Engineer: The target is peptidylprolyl isomerase, with this sequence: MRCFTWLSAMALFSATTLAGSLTGLDIKVTHQIPISKCPTKALAGDLVDVHYVGKLRDTEAKFDSSYDRGTPITFKLGSGQVIEGWDKGLVGMCIGEKRTIQIPSSMAYGARGIPGVIPENADLVFDVQLVNIK

The starting minibinder is: QENIIKEFLKVLSILRKNKLISEKEYKEYYEFFIDEVIKGRERILGIQILLNHYKKILKEKMQ

The predicted pose of the binder on its target:
Amino acid sequence: MRCFTWLSAMALFSATTLAGSLTGLDIKVTHQIPISKCPTKALAGDLVDVHYVGKLRDTEAKFDSSYDRGTPITFKLGSGQVIEGWDKGLVGMCIGEKRTIQIPSSMAYGARGIPGVIPENADLVFDVQLVNIK
Amino acid sequence: QENIIKEFLKVLSILRKNKLISEKEYKEYYEFFIDEVIKGRERILGIQILLNHYKKILKEKMQ
Repeated sequence: MRCFTWLSAMALFSATTLAGSLTGLDIKVTHQIPISKCPTKALAGDLVDVHYVGKLRDTEAKFDSSYDRGTPITFKLGSGQVIEGWDKGLVGMCIGEKRTIQIPSSMAYGARGIPGVIPENADLVFDVQLVNIK
Repeated sequence: QENIIKEFLKVLSILRKNKLISEKEYKEYYEFFIDEVIKGRERILGIQILLNHYKKILKEKMQ
């Protein structure tokens, strides 16, 4: 009876290891804005201001934060000025809304990463807040 | 944002001129910049991330 507990534990570790690989974009709303307070949602083509905290998914190490600079990043949503995970993951946000998005490396910086900052094939987690739509 | 691109190039130049990064590192960082700005439709998020990293390096090495 005790000999097969190790095989079950090995199978659980294998499943956990495979479950650690992110296969698609995961979007969680962490601060919801009531529909009555959201007259306009962010759409592709909009110029948006976004605050963020970026972390490596595997280690939870923070690599950047716009809050440390005190200024959001401004970009045209859906235009390719940011990684695909942002261009797809921020669509539909209300001003003031917060999301946590988990982004597979294929929708982020892929095999290249960012030298010295983001390793190759890194899945990322971003906490984002839509600050404004201009 | 044009100011982020200008600031990145300025900081990279300072790091190189003061030998705070190797020529190999300079080439690697400059090639990333080229890919994100010229080939990649001005991908400003990656440039901002790398710029923040460089500012930390510059602050540490110049103190």

Analyst: Every structure and every change in binding here is a prediction, not a measurement.

Engineer: Would N52D be a step backward for this binder?

Analyst: No, a predicted step forward, and it becomes the baseline. In the binder's third helix, N52 hydrogen-bonds to target D64. Aspartate stays against D64, now as a like charge, but forms a salt bridge with target R69. That attraction probably outweighs the repulsion.

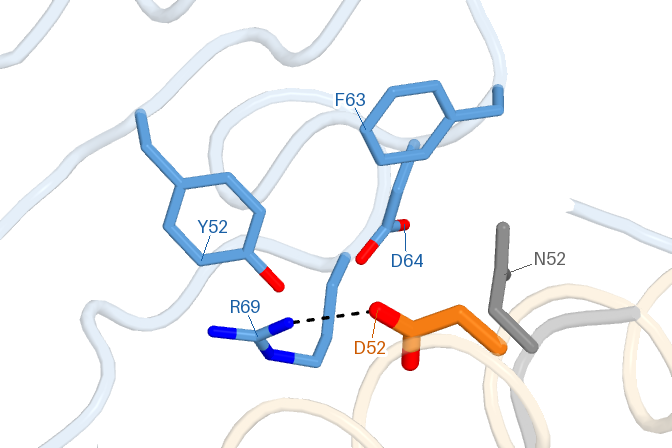
N52D, with the old side chain gray, the new one orange, and target Y52, F63, D64 and R69 blue. Each close-up shows one of several predicted models, with close polar atoms joined by dashes; the text counts only contacts that most of the models share.

Engineer: Would I44V make a stronger or a weaker candidate?

Analyst: Neither; it is predicted to be equivalent, so I44 stays. At the start of helix 3, valine keeps the contact with target I73 and the backbone hydrogen bond to Q81. It no longer reaches target F75, and binder R43 loses its packing against Q81, apparently at little cost.

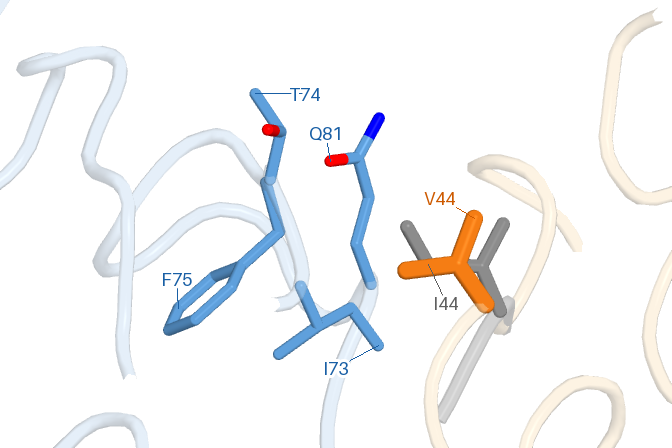
I44V with target I73, T74, F75 and Q81.

Engineer: My colleague thinks R41P+I44N binds more poorly than the baseline. Is that true?

Analyst: No, it is predicted to bind more strongly, and both edits carry forward. Loop residue R41 has no stable contact, whereas proline rests against target G80. Asparagine trades packing on target I73 and F75 for a hydrogen bond to the T74 backbone, keeping the Q81 bond. Neither edit can take the credit alone.

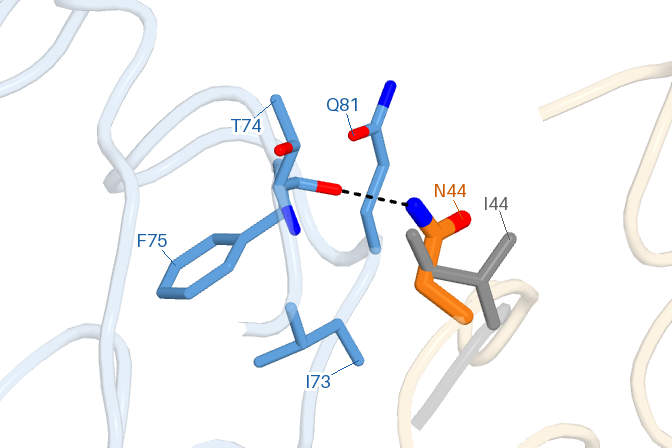
I44N with target I73, T74, F75 and Q81.

Engineer: Is N44E+D52R a gain-of-affinity pair?

Analyst: No, predicted affinity falls sharply, and the baseline stands. Glutamate loses the bond to target T74. Arginine bonds to target Y52 and pairs with D64, but brings positive charge against R69. Binder L45 and Q48 also lose contact with target I83 and R69, respectively. Repulsion and disturbed packing may both contribute.

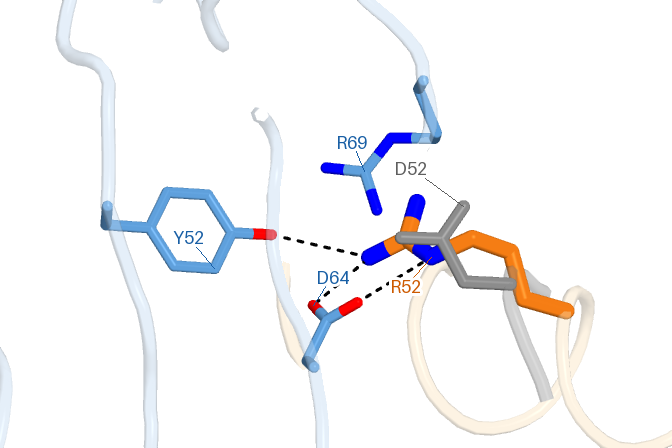
D52R with target Y52, D64 and R69.

Engineer: Would E42V+N44V set the binder back?

Analyst: No, modelled binding improves, and both edits join the baseline. Loop position 42 only grazes the target before and after. V44 gives up the bond to target T74 to lie against I73 and Q81. Nonpolar packing may suit that spot, though this trial doesn't separate the edits.

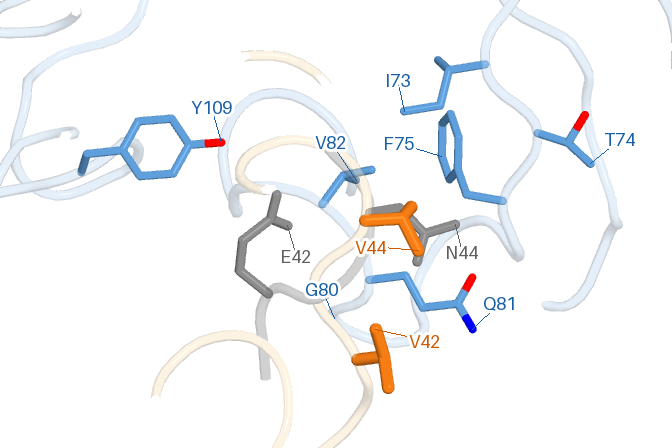
N44V and E42V with target residues including I73, T74, G80 and Q81.

Engineer: Is Q1E+R43Q a stronger or a weaker candidate?

Analyst: Weaker, by prediction, so it is dropped. At the binder's N-terminus, E1 only brushes target Q81, while loop residue Q43 turns a glancing contact into a hydrogen bond with the target's G80 backbone. Around target R112, binder E36 gains a salt bridge, but E31 loses a backbone hydrogen bond and D35 its packing. No single cause stands out.

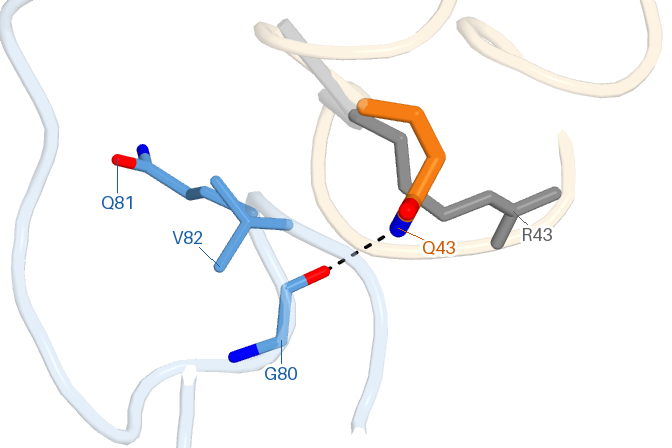
R43Q with target G80, Q81 and V82.

Engineer: Is my colleague right to expect poorer binding from E28Y?

Analyst: Yes, computed binding is weaker, so E28 stays. Both side chains lie against target P115 from helix 2, and the larger ring finds no new partner. Binder E31 loses its bond to target R112, but the contacts offer no firm explanation.

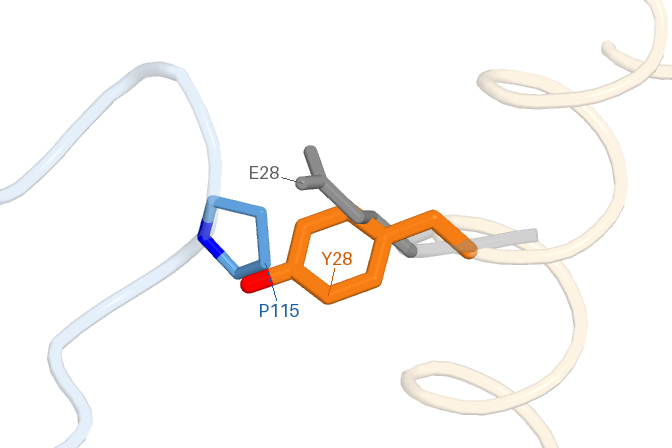
E28Y with target P115.

Engineer: Does N3E gain affinity?

Analyst: No, predicted affinity is about the same, and the edit is left out. Neither residue makes a lasting target contact from this site in helix 1, so the added charge presumably has little to act on.

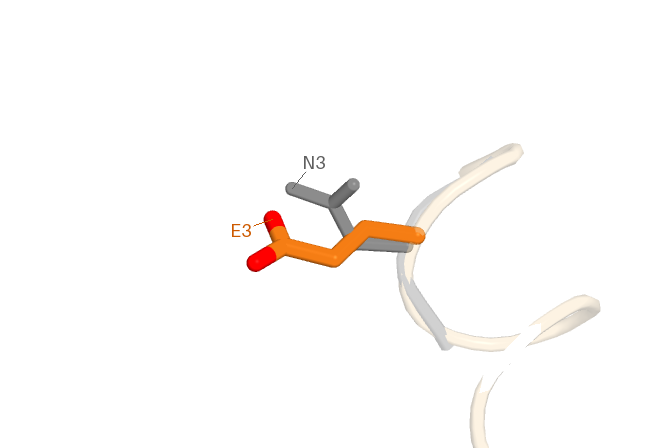
N3E, with no target residue near enough to draw.

Engineer: Would P41H+Q48W be a step backward?

Analyst: Yes, predicted binding worsens greatly, and neither is kept. Histidine merely skims target S79, G80 and Q81, where proline sits against G80. In helix 3, tryptophan meets the same target residues as glutamine, R69 and I73, while binder V44 loses its packing against Q81. A looser loop, the added bulk, or both could be responsible.

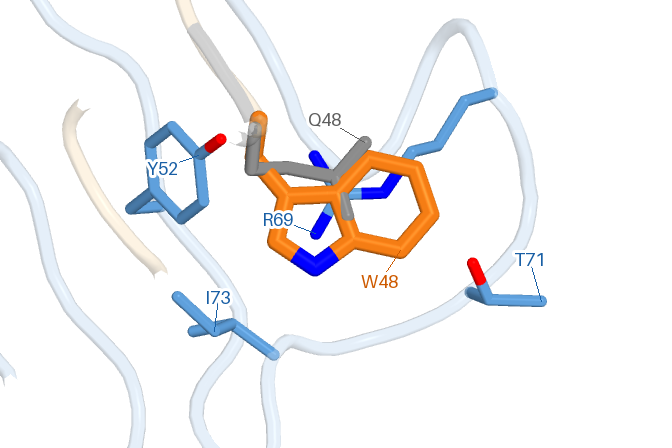
Q48W with target Y52, R69, T71 and I73.

Engineer: Would E28A be stronger or weaker?

Analyst: Neither; it looks equivalent in the predictions, and the baseline holds. Alanine hardly reaches target P115, which suggests that glutamate's packing there contributes little.

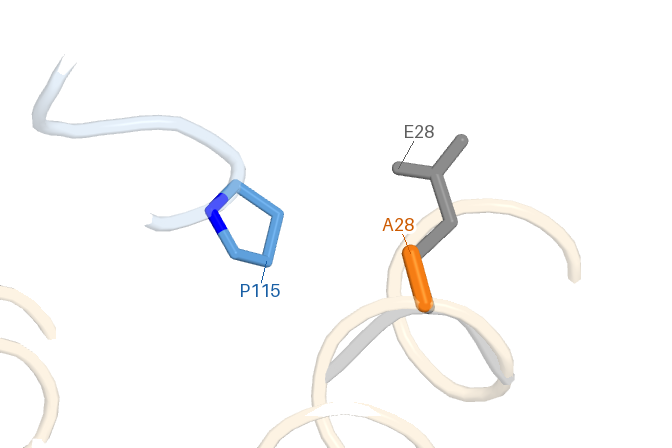
E28A with target P115.

Engineer: My colleague suspects L45I+D52M binds less well than the baseline. Does it?

Analyst: Yes, it is predicted to be far worse and is discarded. In the baseline, L45 of helix 3 nestles among target Y52, I73, V82, I83 and W86, and D52 pairs with target R69. Methionine cannot form that salt bridge, but the variant has no reliably modelled placement, so its contacts are unknown.

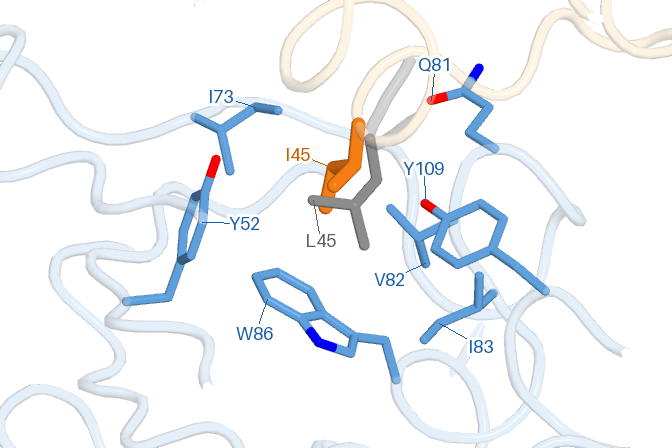
L45I with target residues including Y52, I73, V82, I83 and W86.

Engineer: Does E28A+D52S raise affinity?

Analyst: No, computed affinity is essentially unchanged, as is the baseline. Alanine again only grazes target P115. Serine replaces the salt bridge with hydrogen bonds to target D64 and R69, so a small neutral group may compensate by bonding to both without repulsion. Binder E31 loses its bond to target R112, and D35 its packing there, with no evident net cost.

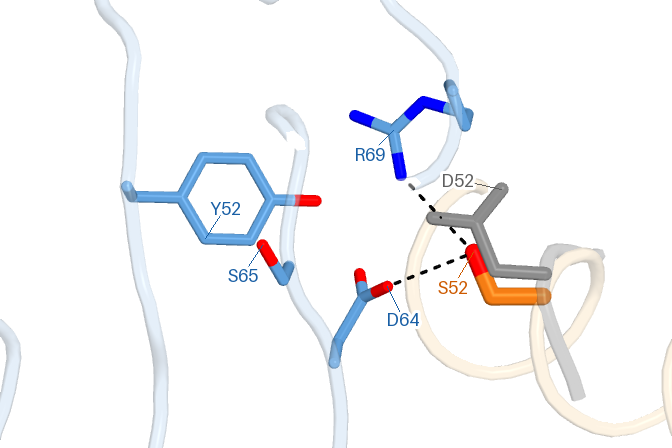
D52S with target Y52, D64, S65 and R69.

Engineer: Would E28P+H53F be a step backward?

Analyst: No, the prediction is more like standing still, so neither is adopted. Proline maintains the contact with target P115. In helix 3, phenylalanine touches target G116 as well as histidine's partner V117, but the pair shows no benefit from that broader contact.

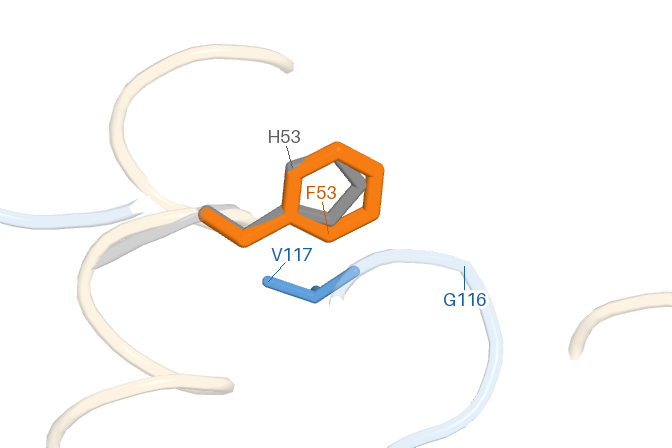
H53F with target G116 and V117.

Engineer: Does V44I+I49L make a stronger or a weaker candidate?

Analyst: Weaker, as modelled, and it is set aside. I44 regains target F75. In helix 3, L49 adds target Y52 and Y109 to isoleucine's partners F63, D64 and I114. Binder L45 gains a backbone bond to target Q81 but loses Y52, and the E31 bond goes. Since isoleucine and valine are comparable at 44 in an earlier trial, I suspect L49 disturbs how L45 sits, though that edit isn't isolated.

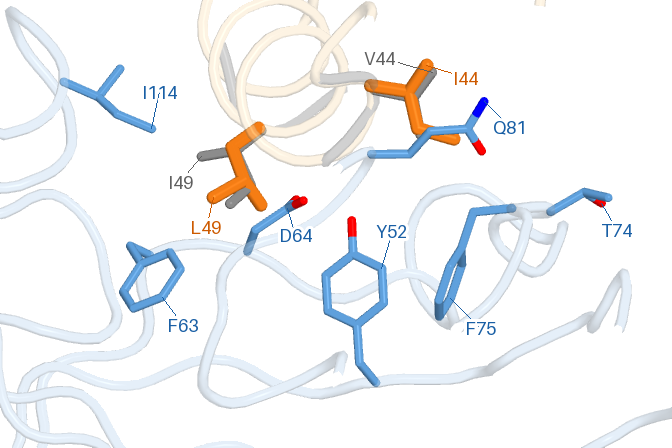
I49L and V44I with target residues including Y52, F63, F75 and I114.

Engineer: Is V44R+L45M a poorer binder, as my colleague believes?

Analyst: Yes, the prediction agrees, so the baseline remains. Arginine exchanges packing on target I73 and Q81 for a bond to the T74 backbone. Methionine reaches target F126 and gains a backbone bond to Q81, but leaves Y52 and I73. Both edits give up I73, which may explain the decline.

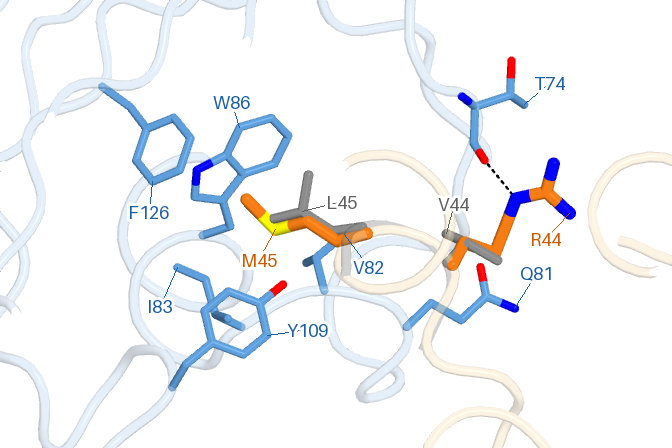
L45M and V44R with target residues including T74, Q81, W86 and F126.

Engineer: Is R43Y a gain-of-affinity edit?

Analyst: No, it greatly reduces predicted affinity and is rejected. Arginine only skirts target G80 and Q81, while tyrosine presses against G80. At target R112, binder E36 gains a salt bridge and E31 loses its bond, as in the trial containing R43Q. Replacing this arginine may shift how the binder sits, though the contacts don't account for so large a loss.

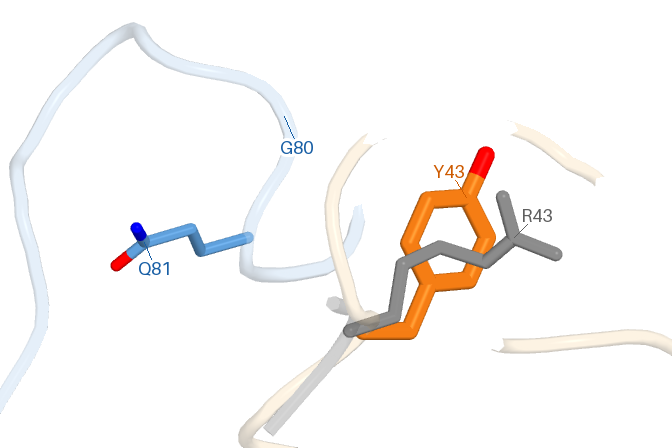
R43Y with target G80 and Q81.

Engineer: Would F32Y set the binder back?

Analyst: Yes, modelled binding worsens, so F32 stays. Either ring reaches from helix 2 to target R112, I114 and P115. Binder L45 gains a backbone bond to target Q81, and E31 loses its bond to R112. The added hydroxyl shows no hydrogen bond to the target and may be unwelcome in this largely nonpolar patch.

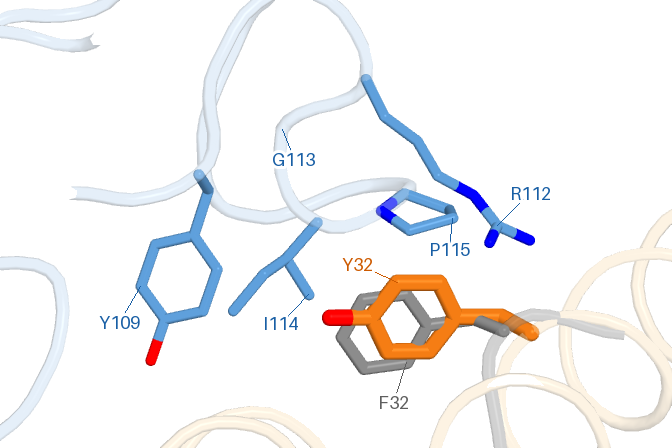
F32Y with target Y109, R112, G113, I114 and P115.

Engineer: Would L45I alone be stronger or weaker?

Analyst: Far weaker, by prediction, so L45 is retained. Again the binder cannot be placed with confidence, so this edit is enough to cause that without D52M. Isoleucine is just as large and nonpolar but branches nearer the backbone, which probably fits poorly in leucine's pocket by target V82, I83 and W86.

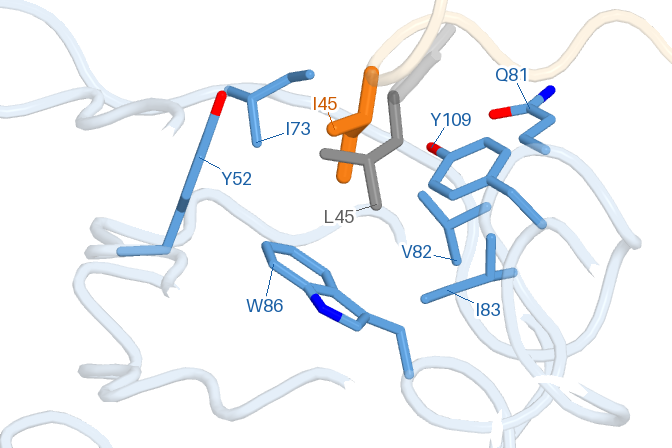
L45I with target residues including Y52, I73, V82, I83 and W86.

Engineer: My colleague expects I38S+K56R to bind more poorly. Do you agree?

Analyst: No, it is predicted to bind more strongly, and both edits are kept. Position 38 in helix 2 has no settled target contact either way. Nor does K56 in helix 3, but arginine forms a salt bridge with target D64 and a hydrogen bond to the F63 backbone. Those bonds could help, although the edits aren't separated. The E31 bond to target R112 disappears here too, so it seems dispensable.

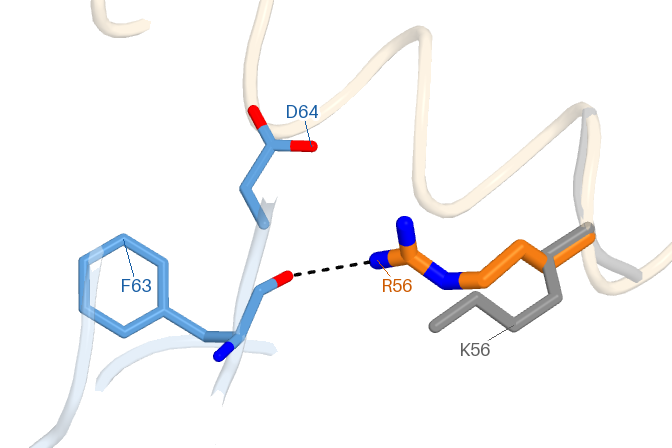
K56R with target F63 and D64.

Engineer: Which design is best overall?

Analyst: The one carrying I38S+R41P+E42V+I44V+N52D+K56R, which has a confidently modelled interface and is predicted to bind far better than the start: QENIIKEFLKVLSILRKNKLISEKEYKEYYEFFIDEVSKGPVRVLGIQILLDHYKRILKEKMQ

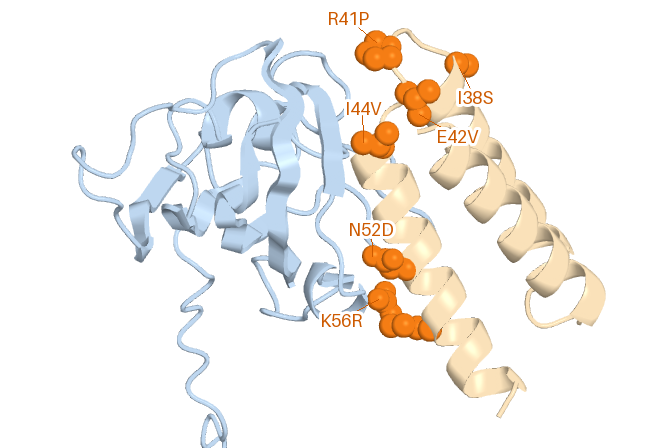
The final complex, with the target pale blue, the binder pale orange, and side chains that differ from the start as orange spheres.

Engineer: What does this target want from a binder?

Analyst: The predictions favor a closely fitted nonpolar center on helix 3: leucine at 45 in the target's pocket around W86, isoleucine at 49 against target F63 and I114, and valine at 44 beside target I73. Backbone hydrogen bonds join binder V44 to target Q81 and binder G46 to target Y109. From helix 2, F32 covers target I114 and P115, while D35 pairs with target R112.

Around target D64 and R69, they favor a small polar residue at 52, aspartate or apparently serine. Arginine at 56 and proline at 41 also look useful, though each arrives with a second edit.

They argue against isoleucine at 45 and tyrosine at 28, 32 or 43 and, less certainly because the edits are paired, against methionine at 45, tryptophan at 48, leucine at 49 and arginine at 52. Matching shape and charge appears to matter more than adding contacts.